# Editing an antibody Fv against a Sphingomonas glutathione S-transferase N-terminal domain-containing protein

How do you grip a surface covered in side chains that are comfortable in water? This site on the glutathione S-transferase N-terminal domain-containing protein from Sphingomonas mixes many glutamates with a couple of arginines and some hydrophobic residues. Burying a charge costs hydration, so each new contact has to be weighed against the water it displaces.

Target sequence: MTVPKTATLTRMVLPTHECPFGTRAKAMLEDAGYQIDERILSSREEVEAFKEERGLTTTPLVEIGGKEIGGSAELKQYLVEHGALAN

Starting Fv: VH: EVQLLESGGGLVQPGGSLRLSCAASGFTFNNYRMSWVRQAPGKGLEWVSSISGIKGKTYYADSVKGRFTISRDNSKNTLYLQMNSLRAEDTAVYYCARFSFVISSSGDDDDVWGQGTTVTVSS VL: QAVLTQPASLSASPGASASLTCTLRSGISVGEHPIYWYQQKPGSPPQYLLRYNSDSLKQQGSGVPSRFSGSKDASANAGILLISGLQSEDEADYYCMILLKGRWVFGGGTKLTVL

All structures and binding outcomes here come from computation, and none is measured. Numbering runs sequentially along each chain, without an antibody numbering scheme. Binder residues are marked heavy or light, and each mutant is compared with the template, meaning the best design so far.

## Heavy Y32W

Heavy Y32W likely makes the binder neither tighter nor looser than the template. This CDR-H1 tyrosine only grazes target Arg39, and tryptophan only grazes target Glu53, so the larger ring finds little to hold. Heavy Ser104 also loses its hydrogen bond to target Asp37. The tyrosine stays.

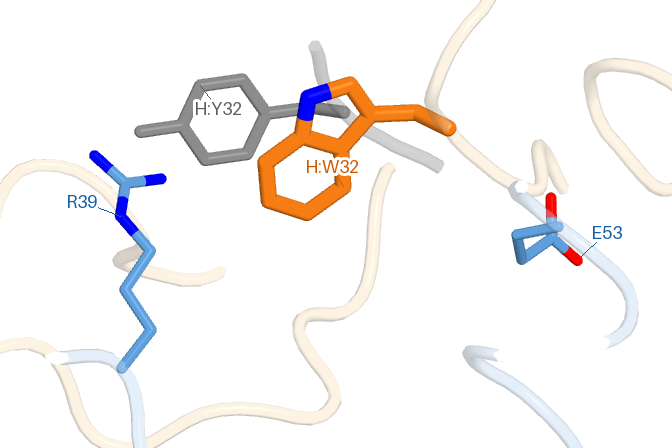
Heavy Y32W, with the old side chain in gray, the new one in orange, and target Arg39 and Glu53 in blue. Only one of the repeated predictions is pictured each time, with dashes for its possible hydrogen bonds; the description keeps to bonds found in a majority of the models.

## Heavy I103T + S105Y

With heavy I103T + S105Y, predicted binding stays put. Threonine keeps the backbone hydrogen bond from heavy 103 to target Ile40, as a main-chain contact often allows. Tyrosine at heavy 105 trades serine's hydrogen bonds to the target Glu38 backbone for packing against that residue.

Elsewhere, heavy Asp109 gains packing on target Arg39, while heavy Tyr59 and Ser104 lose hydrogen bonds to target Glu52 and Asp37. Gains and losses may cancel, and neither edit is kept.

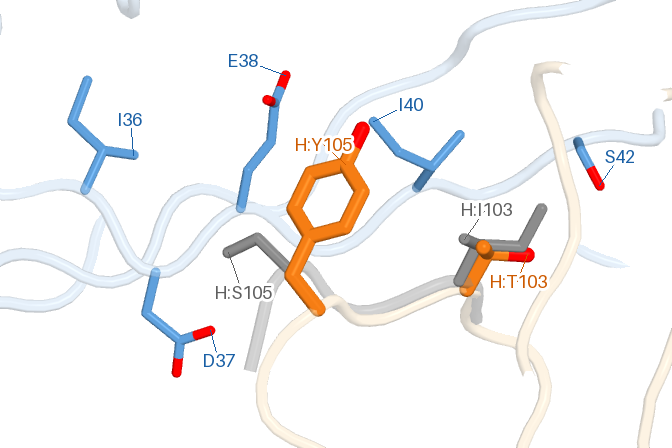
Heavy I103T + S105Y beside target Asp37, Glu38 and Ile40.

## Light N53Y

Predicted engagement of the target wanes in the light N53Y mutant. The CDR-L2 asparagine rests against target Pro15 and hydrogen-bonds to both the backbone and side chain of target Ser42. Tyrosine touches both residues but makes neither bond, and new packing between light Pro34 and target Glu46 does not rescue it. The ring may be too bulky to sit well against these loops. The template is unchanged.

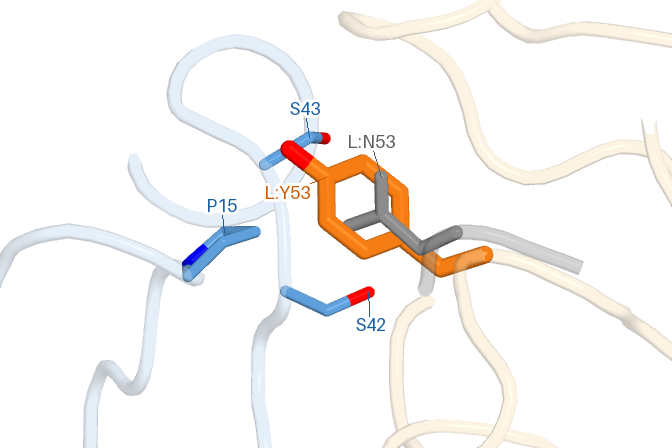
Light N53Y with target Pro15, Ser42 and Ser43.

## Heavy I54F + light L100I

Heavy I54F + light L100I keeps modelled affinity at the template's level. In CDR-H2, isoleucine leans on target Arg54, whereas phenylalanine spreads over target Glu53, Arg54 and Gly55 and adds a backbone hydrogen bond with Glu53. Light 100 only brushes target Glu45 either way. The contacts do not explain why the wider footprint brings no gain. Both edits are dropped.

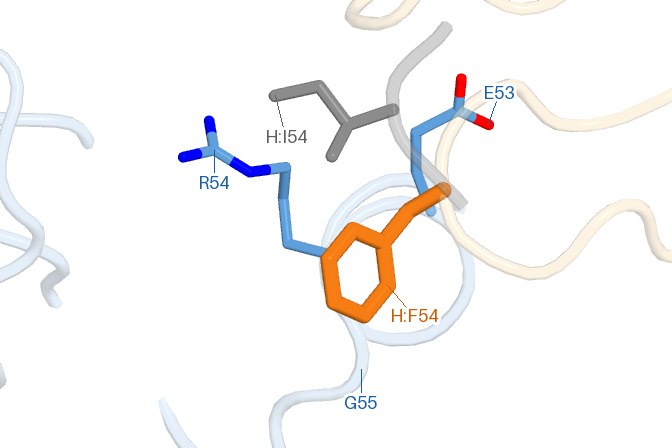
Heavy I54F with target Glu53, Arg54 and Gly55.

## Heavy D109A

The heavy D109A mutant is predicted to perform like the template. Alanine removes a CDR-H3 salt bridge to target Arg39, and heavy Ser105 loses its hydrogen bonds to target Glu38. Perhaps these polar contacts earn little more than their cost in hydration. The aspartate stays.

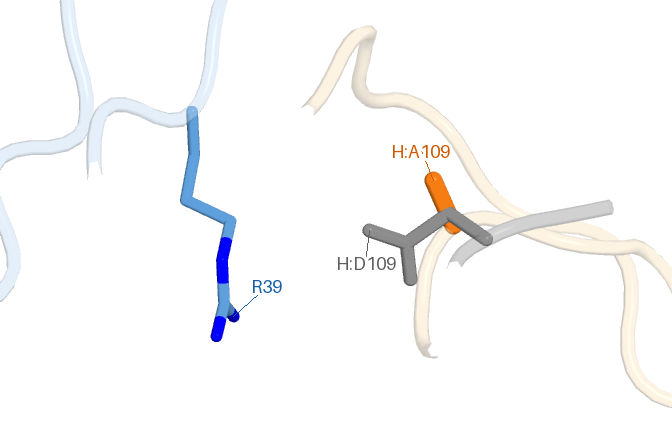
Heavy D109A beside target Arg39.

## Light P34T + N53I

Light P34T + N53I likely makes a tighter binder than the template. In CDR-L1, proline sits against target Ser43, while threonine instead hydrogen-bonds to target Ser42 and Glu46. Isoleucine at light 53 gives up asparagine's bonds to target Ser42 and lies against target Pro15, Ser42 and Ser43. Heavy Ser104 and Ser105 lose their bonds to target Asp37 and Glu38.

One reading is that threonine takes over the polar job while isoleucine supplies compact packing, though neither edit can be credited alone. The pair becomes the new template.

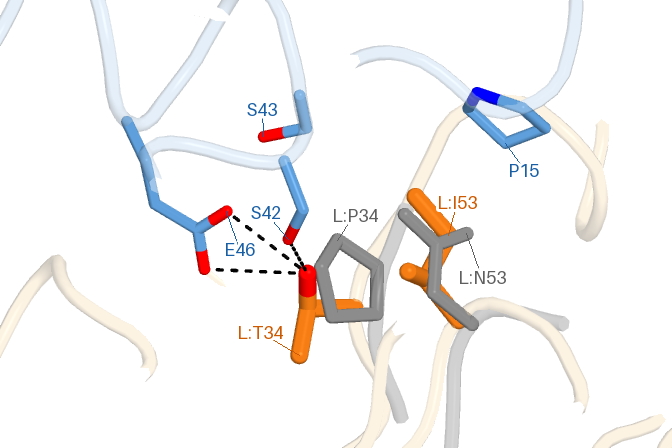
Light P34T + N53I with target Pro15, Ser42, Ser43 and Glu46.

## Heavy K55R

For heavy K55R, computed binding holds steady. Lysine scarcely reaches target Glu52 and Gly55. Arginine contacts both, forms a salt bridge with Glu52 and hydrogen-bonds to the target Leu56 backbone. Ordering and dehydrating a long, charged side chain may use up what those contacts provide. The edit is not kept.

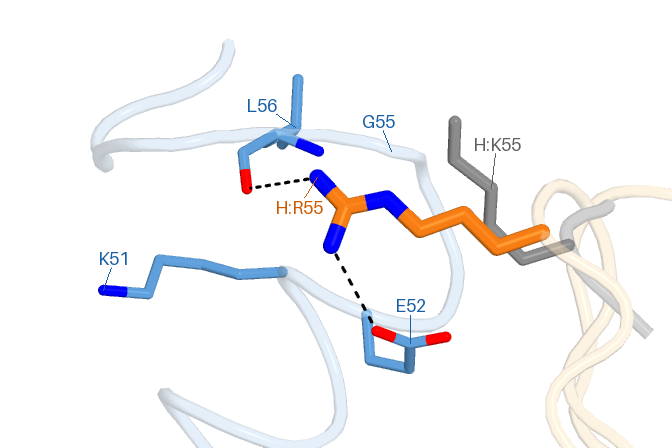
Heavy K55R with target Glu52, Gly55 and Leu56.

## Heavy K55H + Y59N

Modelled engagement persists unchanged with heavy K55H + Y59N. Histidine retains only lysine's faint contact with target Gly55, and asparagine loses tyrosine's marginal touch on target Glu52. Heavy Phe101 meanwhile picks up packing on target Phe50. Neither replaced residue does much in this template, which may explain the tolerance. The template stands.

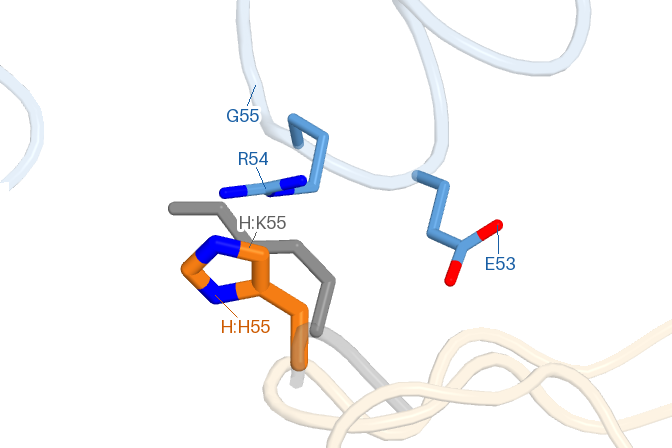
Heavy K55H near target Glu53, Arg54 and Gly55, with the old binder laid onto the new pose.

## Heavy V102Y + light I53Q

With the template as the baseline, heavy V102Y + light I53Q leaves expected affinity about where it is. Tyrosine preserves valine's packing on target Arg39 and Leu41 and adds a hydrogen bond to Arg39. Glutamine keeps contact with target Pro15 and Ser42, exchanging packing on Ser43 for a bond to the Ser42 backbone.

Heavy Ser105 also regains its bonds to target Glu38, and heavy Ser52 meets target Glu53. Both positions seem to have some latitude, although opposing effects could be hidden in the pair. Neither edit carries forward.

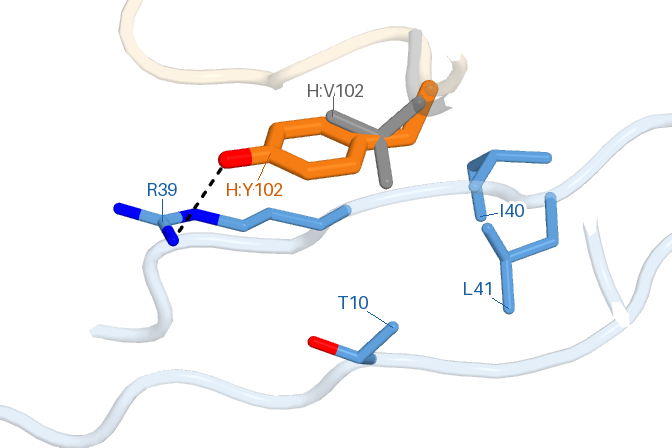
Heavy V102Y with target Thr10, Arg39, Ile40 and Leu41.

## Heavy D109I + light S54G

Heavy D109I + light S54G performs like the template in the prediction. Isoleucine removes the salt bridge to target Arg39, glycine gives up a glancing contact with target Pro15, and heavy Ser104 recovers its bond to target Asp37. Together with D109A, this suggests that the heavy Asp109 bridge is dispensable. The edits are set aside.

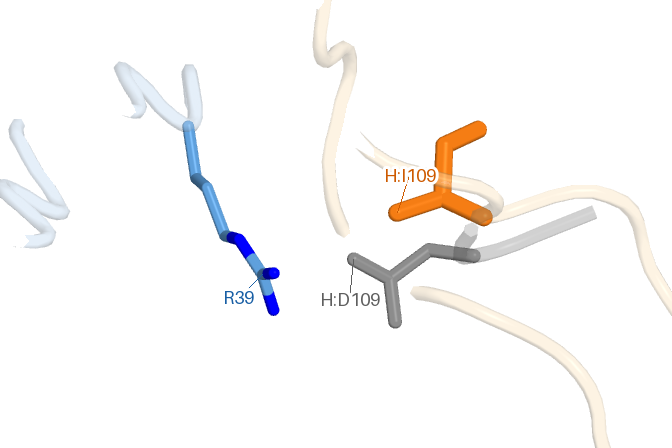
Heavy D109I beside target Arg39.

## Heavy S104W

Heavy S104W likely makes a looser binder than the template. Serine here hydrogen-bonds to target Arg39, and tryptophan replaces that bond with packing on target Asp37 and Arg39. A large, mostly nonpolar ring may shield these charges from water without satisfying them, or it may strain the loop. Serine stays.

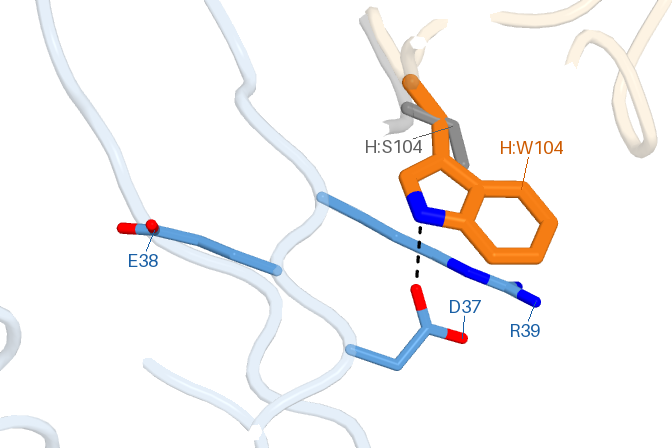
Heavy S104W with target Asp37, Glu38 and Arg39.

## Heavy F101L

With heavy F101L, predicted binding goes up. In the template, this CDR-H3 phenylalanine lies against Glu46 and Ala49 on the target helix. Leucine keeps both contacts and also reaches target Phe50.

The smaller, branched side chain plausibly settles against the helix better than a flat ring. Touching Phe50 is probably not the whole explanation, since phenylalanine does so in the K55H + Y59N mutant without a predicted gain. F101L joins the template.

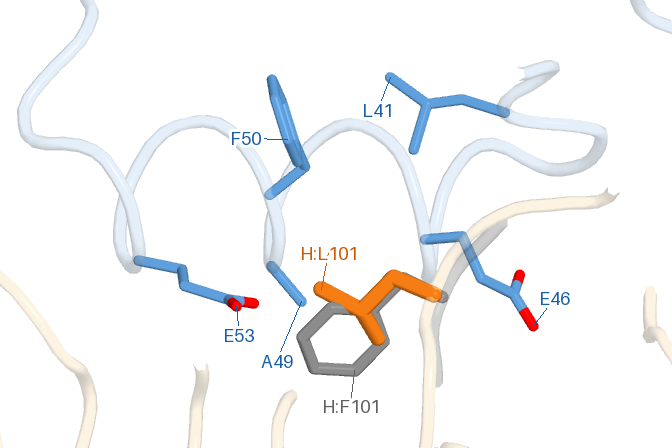
Heavy F101L with target Leu41, Glu46, Ala49, Phe50 and Glu53.

## Light L99R

Predicted engagement wanes sharply in the light L99R mutant. The CDR-L3 leucine nestles against target Glu45 and Glu46. Arginine contacts target Glu45 and Ala49 instead and forms no salt bridge with either glutamate, while heavy Tyr59 gains packing on target Glu52.

Glutamate has a nonpolar stem as well as a charged tip. Leucine probably uses those stems, whereas arginine may spoil the fit and bury an unpaired charge. Leucine stays.

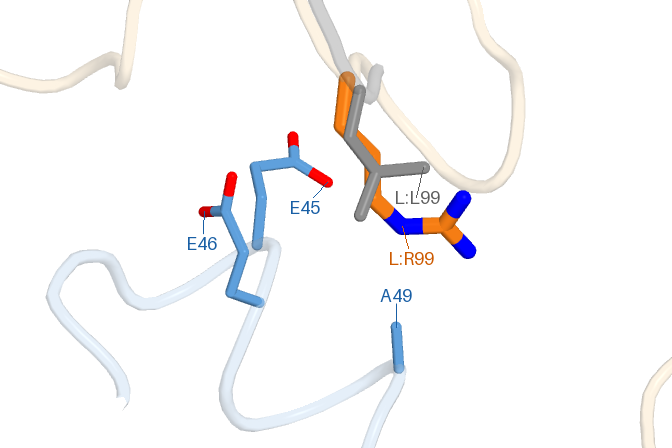
Light L99R with target Glu45, Glu46 and Ala49.

## Heavy D108N

Heavy D108N keeps computed affinity at the template's baseline. Aspartate forms a salt bridge with target Arg39 but also sits near the like charge of target Asp37. Asparagine makes no lasting contact, so an attraction and a repulsion disappear together and may offset each other. The edit is not adopted.

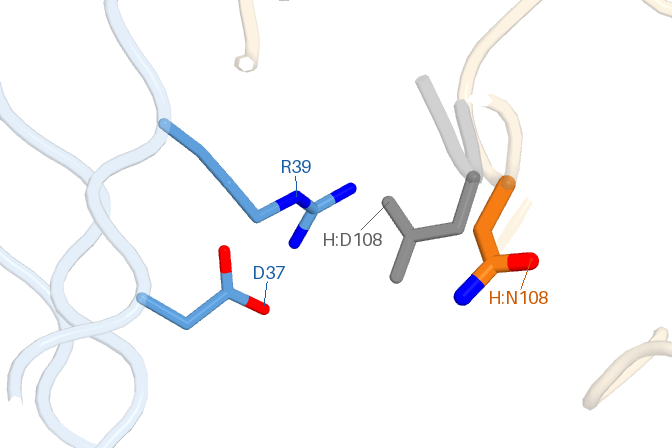
Heavy D108N with target Asp37 and Arg39.

## Light K101Y

The light K101Y mutant is expected to perform like the template. Both residues hydrogen-bond to target Glu45 through their own backbone, which probably explains why the swap matters so little. Lysine stays.

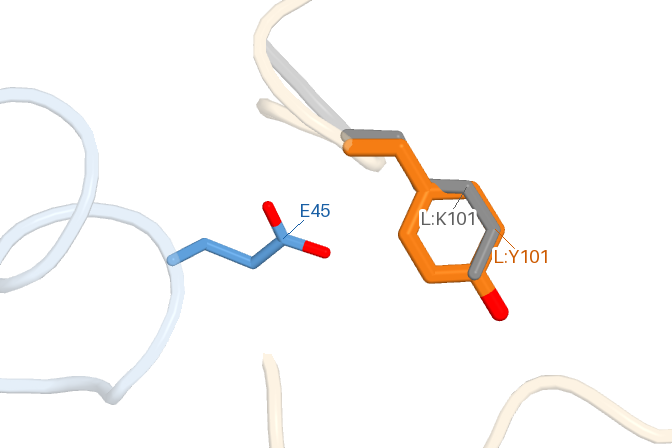
Light K101Y beside target Glu45.

## The resulting design and what the target wants

The best design carries light P34T + N53I and heavy F101L. It is predicted to bind better than the starting Fv, and its interface is modelled with confidence.

Final Fv: VH: EVQLLESGGGLVQPGGSLRLSCAASGFTFNNYRMSWVRQAPGKGLEWVSSISGIKGKTYYADSVKGRFTISRDNSKNTLYLQMNSLRAEDTAVYYCARFSLVISSSGDDDDVWGQGTTVTVSS VL: QAVLTQPASLSASPGASASLTCTLRSGISVGEHTIYWYQQKPGSPPQYLLRYISDSLKQQGSGVPSRFSGSKDASANAGILLISGLQSEDEADYYCMILLKGRWVFGGGTKLTVL

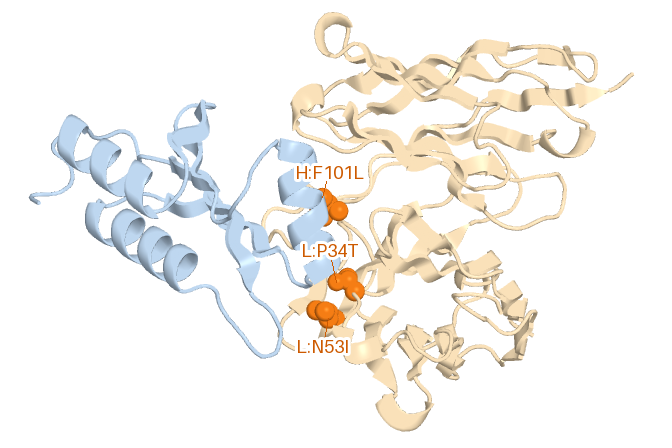
The whole final complex, with the target in pale blue, the binder in pale orange, and side chains that differ from the start as orange spheres.

The predictions favor compact aliphatic side chains against the target helix: leucine at heavy 101 for target Glu46, Ala49 and Phe50, and leucine at light 99 for target Glu45 and Glu46. Nearby, they favor the combination of light Thr34, bonding to target Ser42 and Glu46, with light Ile53 against the loops. Light Tyr36 on target Glu46, light Leu57 around target Pro15, and the backbone bond between heavy 103 and target Ile40 appear in both the starting and final models, though their contributions are not isolated.

The substitutions to avoid are bulky aromatics at light 53 or heavy 104 and, above all, arginine at light 99. Adding or removing a single salt bridge at heavy 55, 108 or 109 changes little. For all the charge on this site, the predictions favor close fit and well-placed hydrogen bonds over extra charge pairing.